The target was a histidine phosphatase family protein from Phycisphaerae.

Target sequence: MTKTLLIMRHAKSSWADPDRDDHDRPLNGRGKRDAKTMGRWLVARGLAPDVILSSSARRARKTARRMTRHASLSAPVHIDESLYHAGPAALRHAVAALPPPVTIALIVAHNPGIEDFLTDLTNADEPMPTGAIAWVEFTGVERWDAIANAGKLCAVWRPREIIF

Starting minibinder sequence: MSVEELIAQAEALIRVLRKIRKNRSGTRRERRRRIMEYISEISKFLQLLYEAIRNQSDKEIRNRLIRLYLELASFGRQI

Predicted complex (target, then binder):
């Protein structure tokens, strides 16, 4: 049994309104396009998730929802406030709570926690710009609470580098 | 138990737990303690939902079960 964890940094957000709370910053135009592109990319690669976990931040929620809409994903989107600017421990905790029958999960959250979590799982030091998705696999694992720190990093996809 | 009965019972438990979480008259510590009183029931329903998800071929029903599982699990994580 293989568990697939797709680790995504939310798409690019707007910095235009300094009075808006960070939590509520919207996606900018590039971020909206990248969320669409990356969702369709996952489908083209046969990696449509069974479930999407998202930070409560507007930019994360909108990334997840644009992906589902524009790629026709049926996956439920679960909003988890503990993922807002979460470090690796909180990210692992949320993944550990996934139902065992889920085989492909996407988590949408923030740096530096995303990059730190990827390093913890794979020992790789890969930059994760906004919209990037890291594809990690765990073989021989039946439960999400048993994923080890020896995941296989299969790819990192960055919006500006992918070609349909 | 049928999937419809499981869904209804899981939703009822979740409504009780949400009410405890939102109770403005209690402290955060007291709300956590009251939720802990349901830990055996939470564990029971997580196991039932796990089995239902595993066996469900209807995609819409399966997604609904996954949502219930995740919400219920969030209360168990408060321990």
């Amino acid at each position: 049994m293989t568990k697939t964890l797709l680790i995504m940094r939310h798409a690019k957000s707007s910095w235009a309104d300094p009075d808006r709370d960070d939590h509520d910053r919207p996606l900018n135009g590039r971020g909206k396009r990248d969320a669409k592109t990356m969702g369709r990319w996952l489908v083209a690669r046969g990696l449509a998730p069974d479930v999407i976990l998202s930070s409560s931040a507007r930019r994360a929620r909108k990334t997840a929802r644009r992906m589902t809409r524009h790629a026709s994903l049926s996956a439920p989107v679960h909003i988890d406030e503990s993922l807002y600017h979460a470090g690796p421990a909180a990210l692992r905790h949320a993944v550990a709570a996934l139902p065992p029958p889920v085989t492909i999960a996407l988590i949408v959250a923030h740096n530096p926690g995303i990059e730190d979590f990827l390093t913890d799982l794979t020992n790789a030091d890969e930059p994760m710009p906004t919209g990037a998705i890291a594809w990690v696999e765990f073989t021989g694992v039946e439960r999400w609470d048993a994923i080890a720190n020896a995941g296989k990093l299969c790819a990192v996809w960055r919006p500006r580098e992918i070609i349909f | 138990m049928s999937v419809e009965e499981l869904i209804a019972q899981a939703e009822a438990l979740i409504r009780v737990l949400r009410k405890i979480r939102k109770n403005r008259s209690g402290t955060r510590r007291e709300r956590r303690r009251r939720i802990m009183e349901y830990i055996s029931e939470i564990s029971k329903f997580l196991q039932l939902l796990y089995e239902a998800i595993r066996n469900q071929s209807d995609k819409e029903i399966r997604n609904r079960l996954i949502r219930l599982y995740l919400e219920l699990a969030s209360f168990g994580r408060q321990i």

None of these binders was made or assayed, and all structures and binding effects are computed predictions.

The first candidate replaced K with Q at position 59, in helix 3 of the binder, where the lysine only grazed target S74. With this replacement, predicted binding came out about equal to that of the starting design, which remained the incumbent. The glutamine made the same marginal contact, suggesting that the positive charge contributed little here.

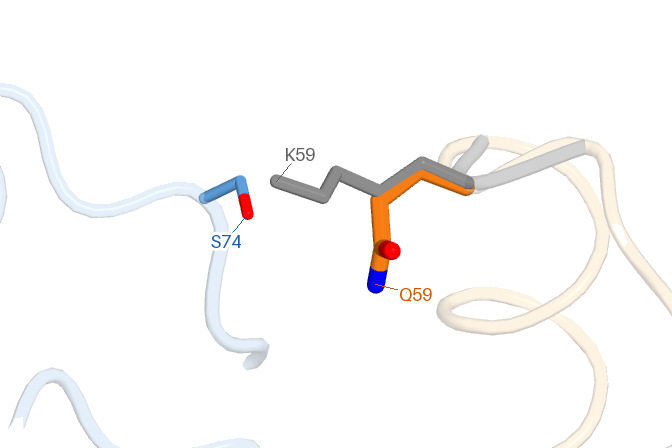
K to Q at position 59 is shown near target S74, with the old side chain in gray, the new one in orange and target residues in blue. Dashes in these pictures mark polar contacts in a single prediction; only those that persist from model to model count as bonds in the text.

The next replacement was Y to F at position 69, in helix 3, where the tyrosine rested against target P99. In the modelled complex, this variant bound less favorably than the incumbent and was dropped. The phenylalanine still lay against P99, so the contacts did not explain the loss. The missing hydroxyl may have suited partly solvent-exposed surroundings.

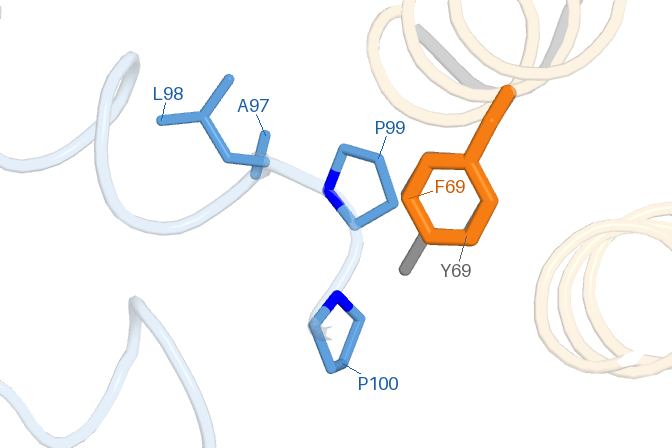
Y to F at position 69 is shown with target A97, L98, P99 and P100.

In helix 2, I to M at position 53 altered a side chain that sat against target P99 and P101. The replacement produced a decline in predicted binding and was not kept. The methionine reached both prolines, but binder I66 lost its contact with P99. A compact, branched side chain probably fitted these rigid rings better than a longer, flexible one, which may also have disturbed the neighboring packing.

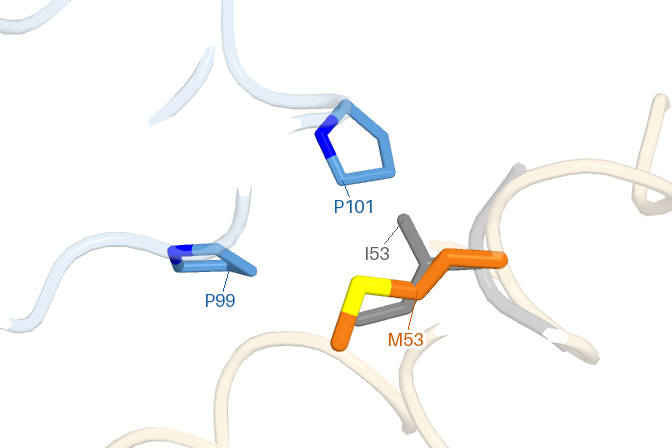
I to M at position 53 is shown with target P99 and P101.

Another candidate carried E to L at position 71, in helix 3, where the glutamate made only glancing contact with target H78. According to the prediction, it bound no differently from the incumbent, which was retained. The leucine also just brushed H78, and was apparently too peripheral to bury much of its nonpolar surface.

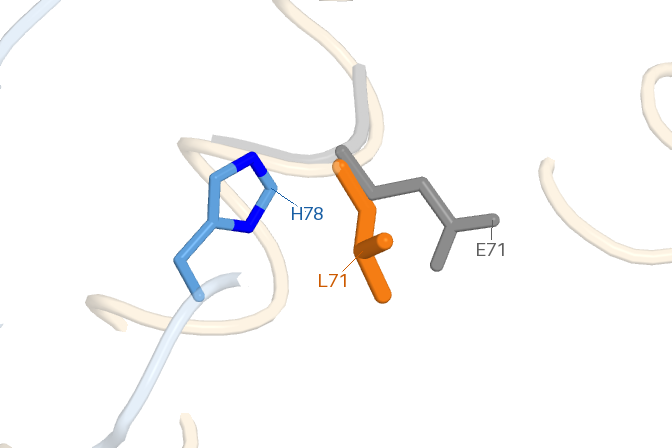
E to L at position 71 is shown with target H78.

The same glutamate at the edge of target H78 was then shortened, by E to A at position 71. This appeared to have no effect on computed binding, and the incumbent stood. The alanine kept a faint contact with H78. Since acidic, large nonpolar and small side chains all performed alike, the position probably contributed little.

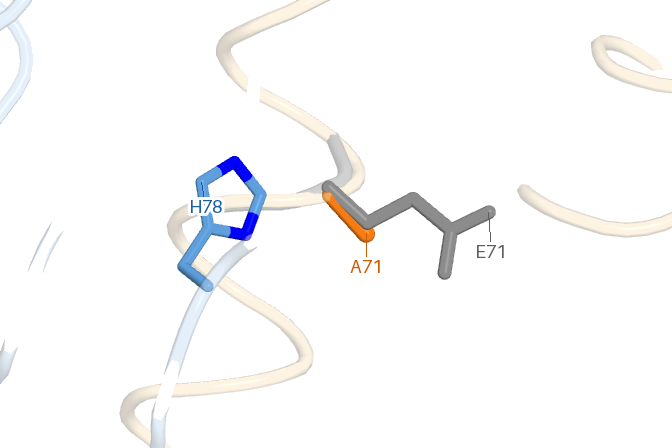
E to A at position 71 is shown with target H78.

R to T at position 67, in helix 3, removed an arginine that leaned on target P76. The prediction pointed to a gain in affinity, and this candidate became the incumbent. The threonine made only slight contact with P76. Elsewhere, binder I66 lost its contact with that proline, while binder R77 gained a hydrogen bond to the backbone of target H93. The arginine had formed no salt bridge, and removing its bulk may have let the helix settle differently against the target.

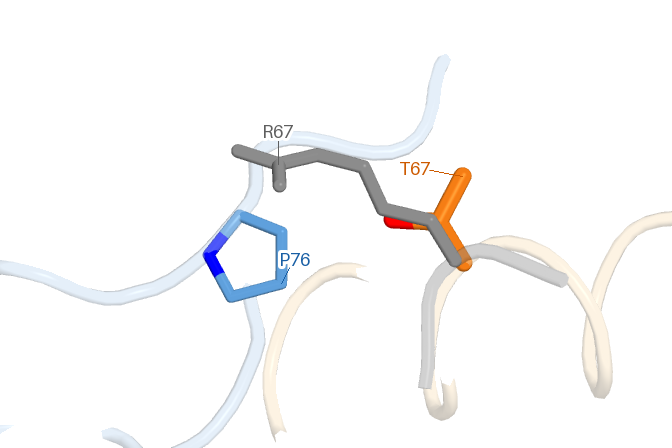
R to T at position 67 is shown with target P76.

On this new background, I to K at position 53 changed the helix 2 residue that contacted target P99 and P101. Predicted binding came out far weaker than for the incumbent, and the candidate was discarded. No reliable binding arrangement emerged, so the lysine's contacts could not be assigned. Proline rings offer no partner for a charge, and covering a lysine there would probably be costly. Together with the methionine result, this suggested a need for both nonpolar character and compact shape.

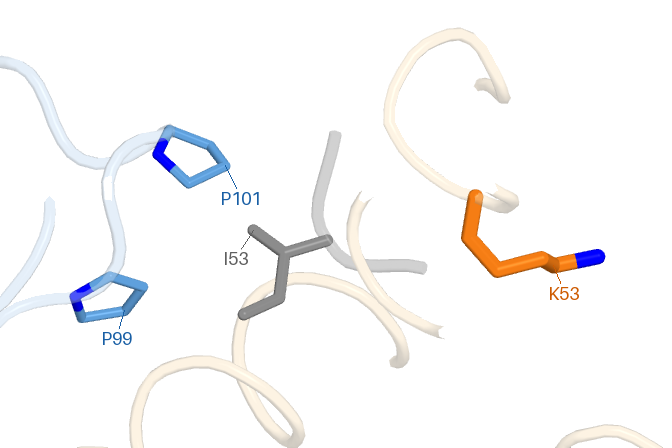
I to K at position 53 is shown with target P99 and P101, with the variant overlaid on the earlier design's pose.

The following candidate had R to K at position 62, in helix 3, where the arginine donated a hydrogen bond to the backbone of target P101. In the modelled complex, it bound about as favorably as the incumbent and was not adopted. The lysine held no persistent contact with the target. The hydrogen bond therefore seemed dispensable, perhaps because water could satisfy the same backbone group.

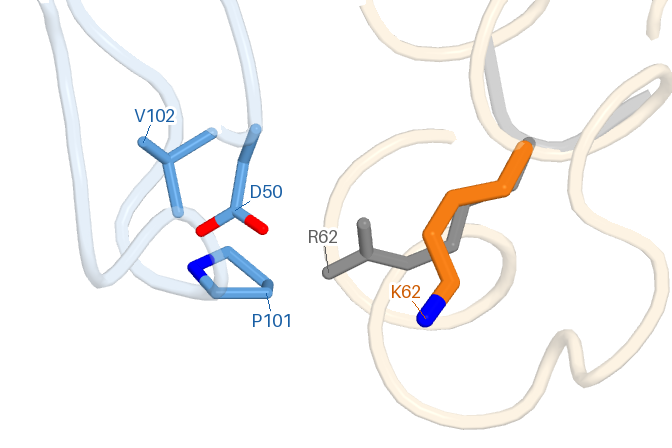
R to K at position 62 is shown with target D50, P101 and V102.

I to S at position 66, in helix 3, replaced a side chain nestled against target V51, P99 and V102. The result was a large decline in predicted binding, and the isoleucine was kept. The variant could not be placed on the target with confidence. A small, polar serine would probably leave the valines and the proline poorly covered, removing a central part of the hydrophobic interface.

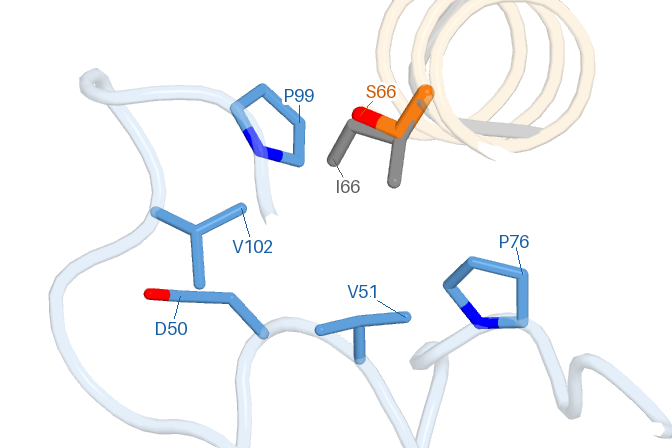
I to S at position 66 is shown with target D50, V51, P76, P99 and V102, with the variant overlaid on the earlier design's pose.

One turn further along helix 3, L to A at position 70 shortened a residue that contacted target L53, H78, L98 and P99. According to the prediction, this variant bound far worse than the incumbent, and it was set aside. Its position on the target was too uncertain to assign contacts. Alanine is also nonpolar, so the likely cause was lost volume: a methyl group could not fill the space that leucine had occupied.

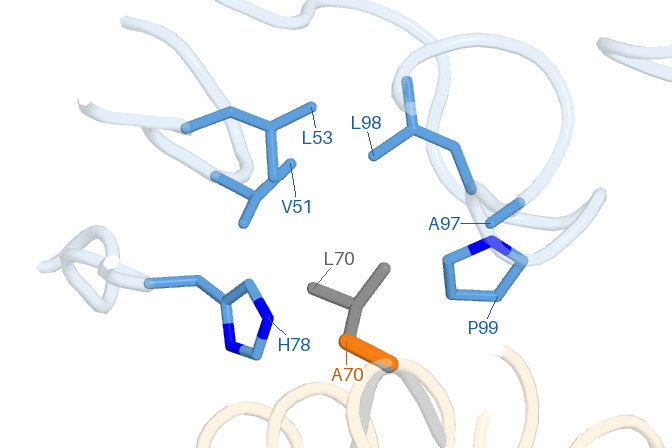
L to A at position 70 is shown with target V51, L53, H78, A97, L98 and P99, with the variant overlaid on the earlier design's pose.

Y to S at position 50, in helix 2, removed an aromatic ring that lay against target P100 and P101. This appeared to improve computed binding, and the candidate became the incumbent, carrying both S50 and T67. The serine only skimmed the two prolines. Binder Y69 now reached target P100, and binder I66 regained target P76 while losing P99. The bulky ring may have hindered a better fit of helix 3 around the proline-rich loop, despite making contacts of its own.

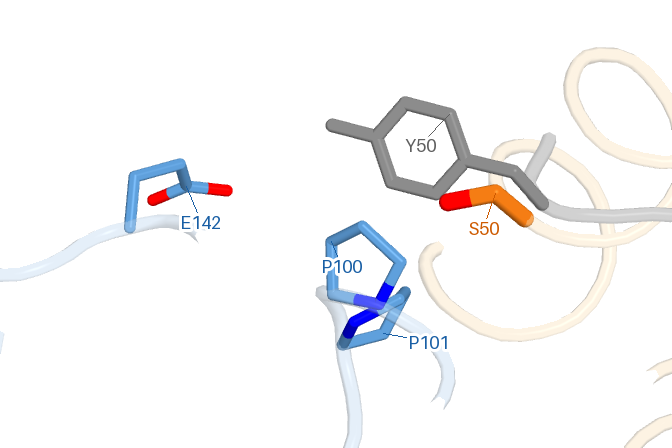
Y to S at position 50 is shown with target P100, P101 and E142.

In helix 1, R to D at position 15 reversed the charge of a residue with no sustained target contact. The prediction indicated no real change in affinity, and the incumbent was retained. The aspartate likewise stayed clear of the target, probably too far away for its charge to matter.

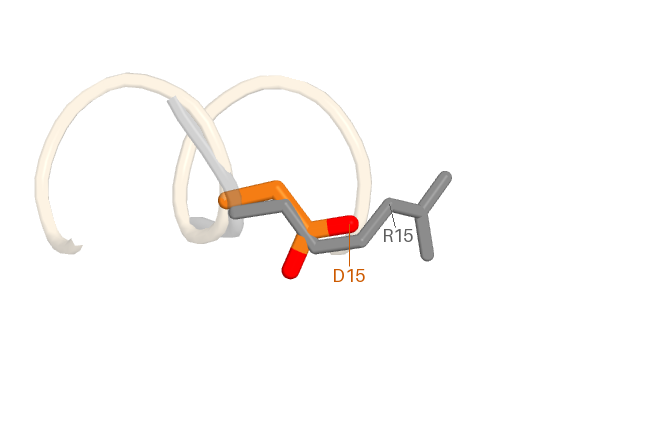
R to D at position 15 is shown, with no target residue near enough to be drawn.

R to K at position 77, near the end of helix 3, changed an arginine that formed a salt bridge with target D80. With lysine, predicted binding came out about equal to that of the incumbent, which stayed in place. The lysine preserved the salt bridge, so either basic group appeared able to pair with this aspartate.

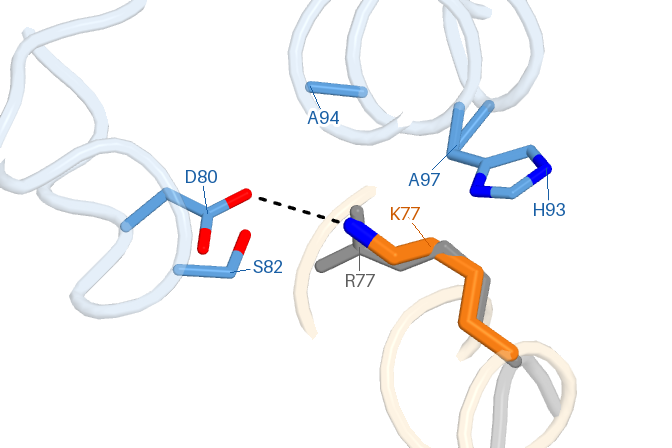
R to K at position 77 is shown with target D80, S82, H93, A94 and A97.

A further candidate carried R to Q at position 18, a helix 1 site that did not steadily engage the target. In the modelled complex, it bound about as favorably as the incumbent and was not carried forward. The glutamine made no lasting contact either, consistent with a site outside the interface. Binder L70 lost its contact with target L53, at no evident cost.

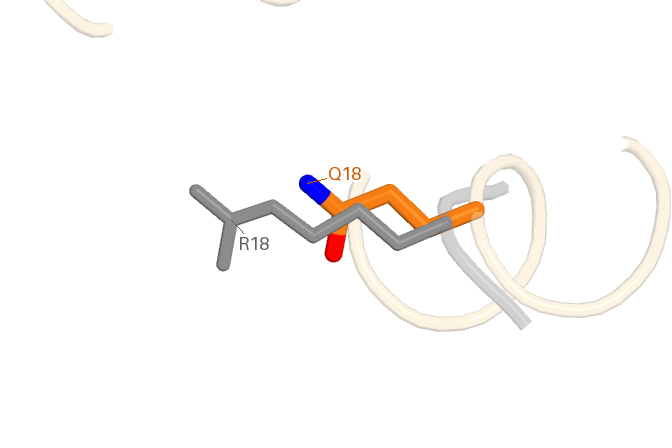
R to Q at position 18 is shown, with no target residue near enough to be drawn.

R to S at position 77 removed the positive charge that paired with target D80. The replacement produced no appreciable shift in predicted binding, and the arginine was kept. The serine formed no salt bridge and instead rested against target H93. As arginine, lysine and serine performed alike, the ion pair probably added little net stability, or the H93 contact offset its loss.

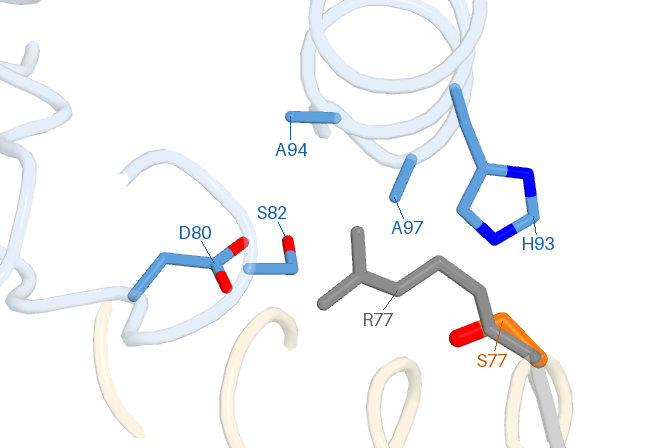
R to S at position 77 is shown with target D80, S82, H93, A94 and A97.

The best design overall combined R to T at position 67 with Y to S at position 50. It was predicted to bind far better than the starting design, and its interface was modelled with confidence.

Final sequence: MSVEELIAQAEALIRVLRKIRKNRSGTRRERRRRIMEYISEISKFLQLLSEAIRNQSDKEIRNRLITLYLELASFGRQI

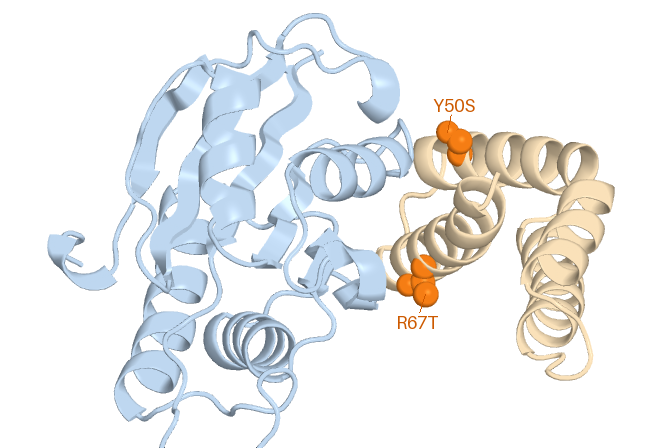
The final complex is shown with the target in pale blue, the binder in pale orange and the side chains that differ from the start as orange spheres.

On this target, the predictions favored a close nonpolar fit to the proline-rich loop from L98 to V102 and the adjoining strands. Three binder residues appeared to carry the interface: I53 against target P99 and P101, I66 against target V51, P76 and V102, and L70 against target L53, H78, L98 and P99. Position 53 favored a compact, branched hydrophobic residue, while positions 66 and 70 favored substantial aliphatic side chains. At position 69, beside target P99 and P100, tyrosine was preferred to phenylalanine. At the flanking positions 50 and 67, small polar residues did better than the original bulky ones, even though they touched the target less.

Polar contacts mattered less where they were probed. In the final model, binder R62 and R77 formed salt bridges with target D50 and D80, yet position 62 had earlier tolerated lysine, and position 77 accepted lysine or serine. Binder R54 against target P101, and binder N63, hydrogen-bonded to the backbone of target S74, were never varied. Positions 15, 18, 59 and 71 were indifferent to the replacements tried. The predictions argued mainly against a charged or long, flexible side chain at position 53, small residues at 66 and 70, and loss of the hydroxyl at 69.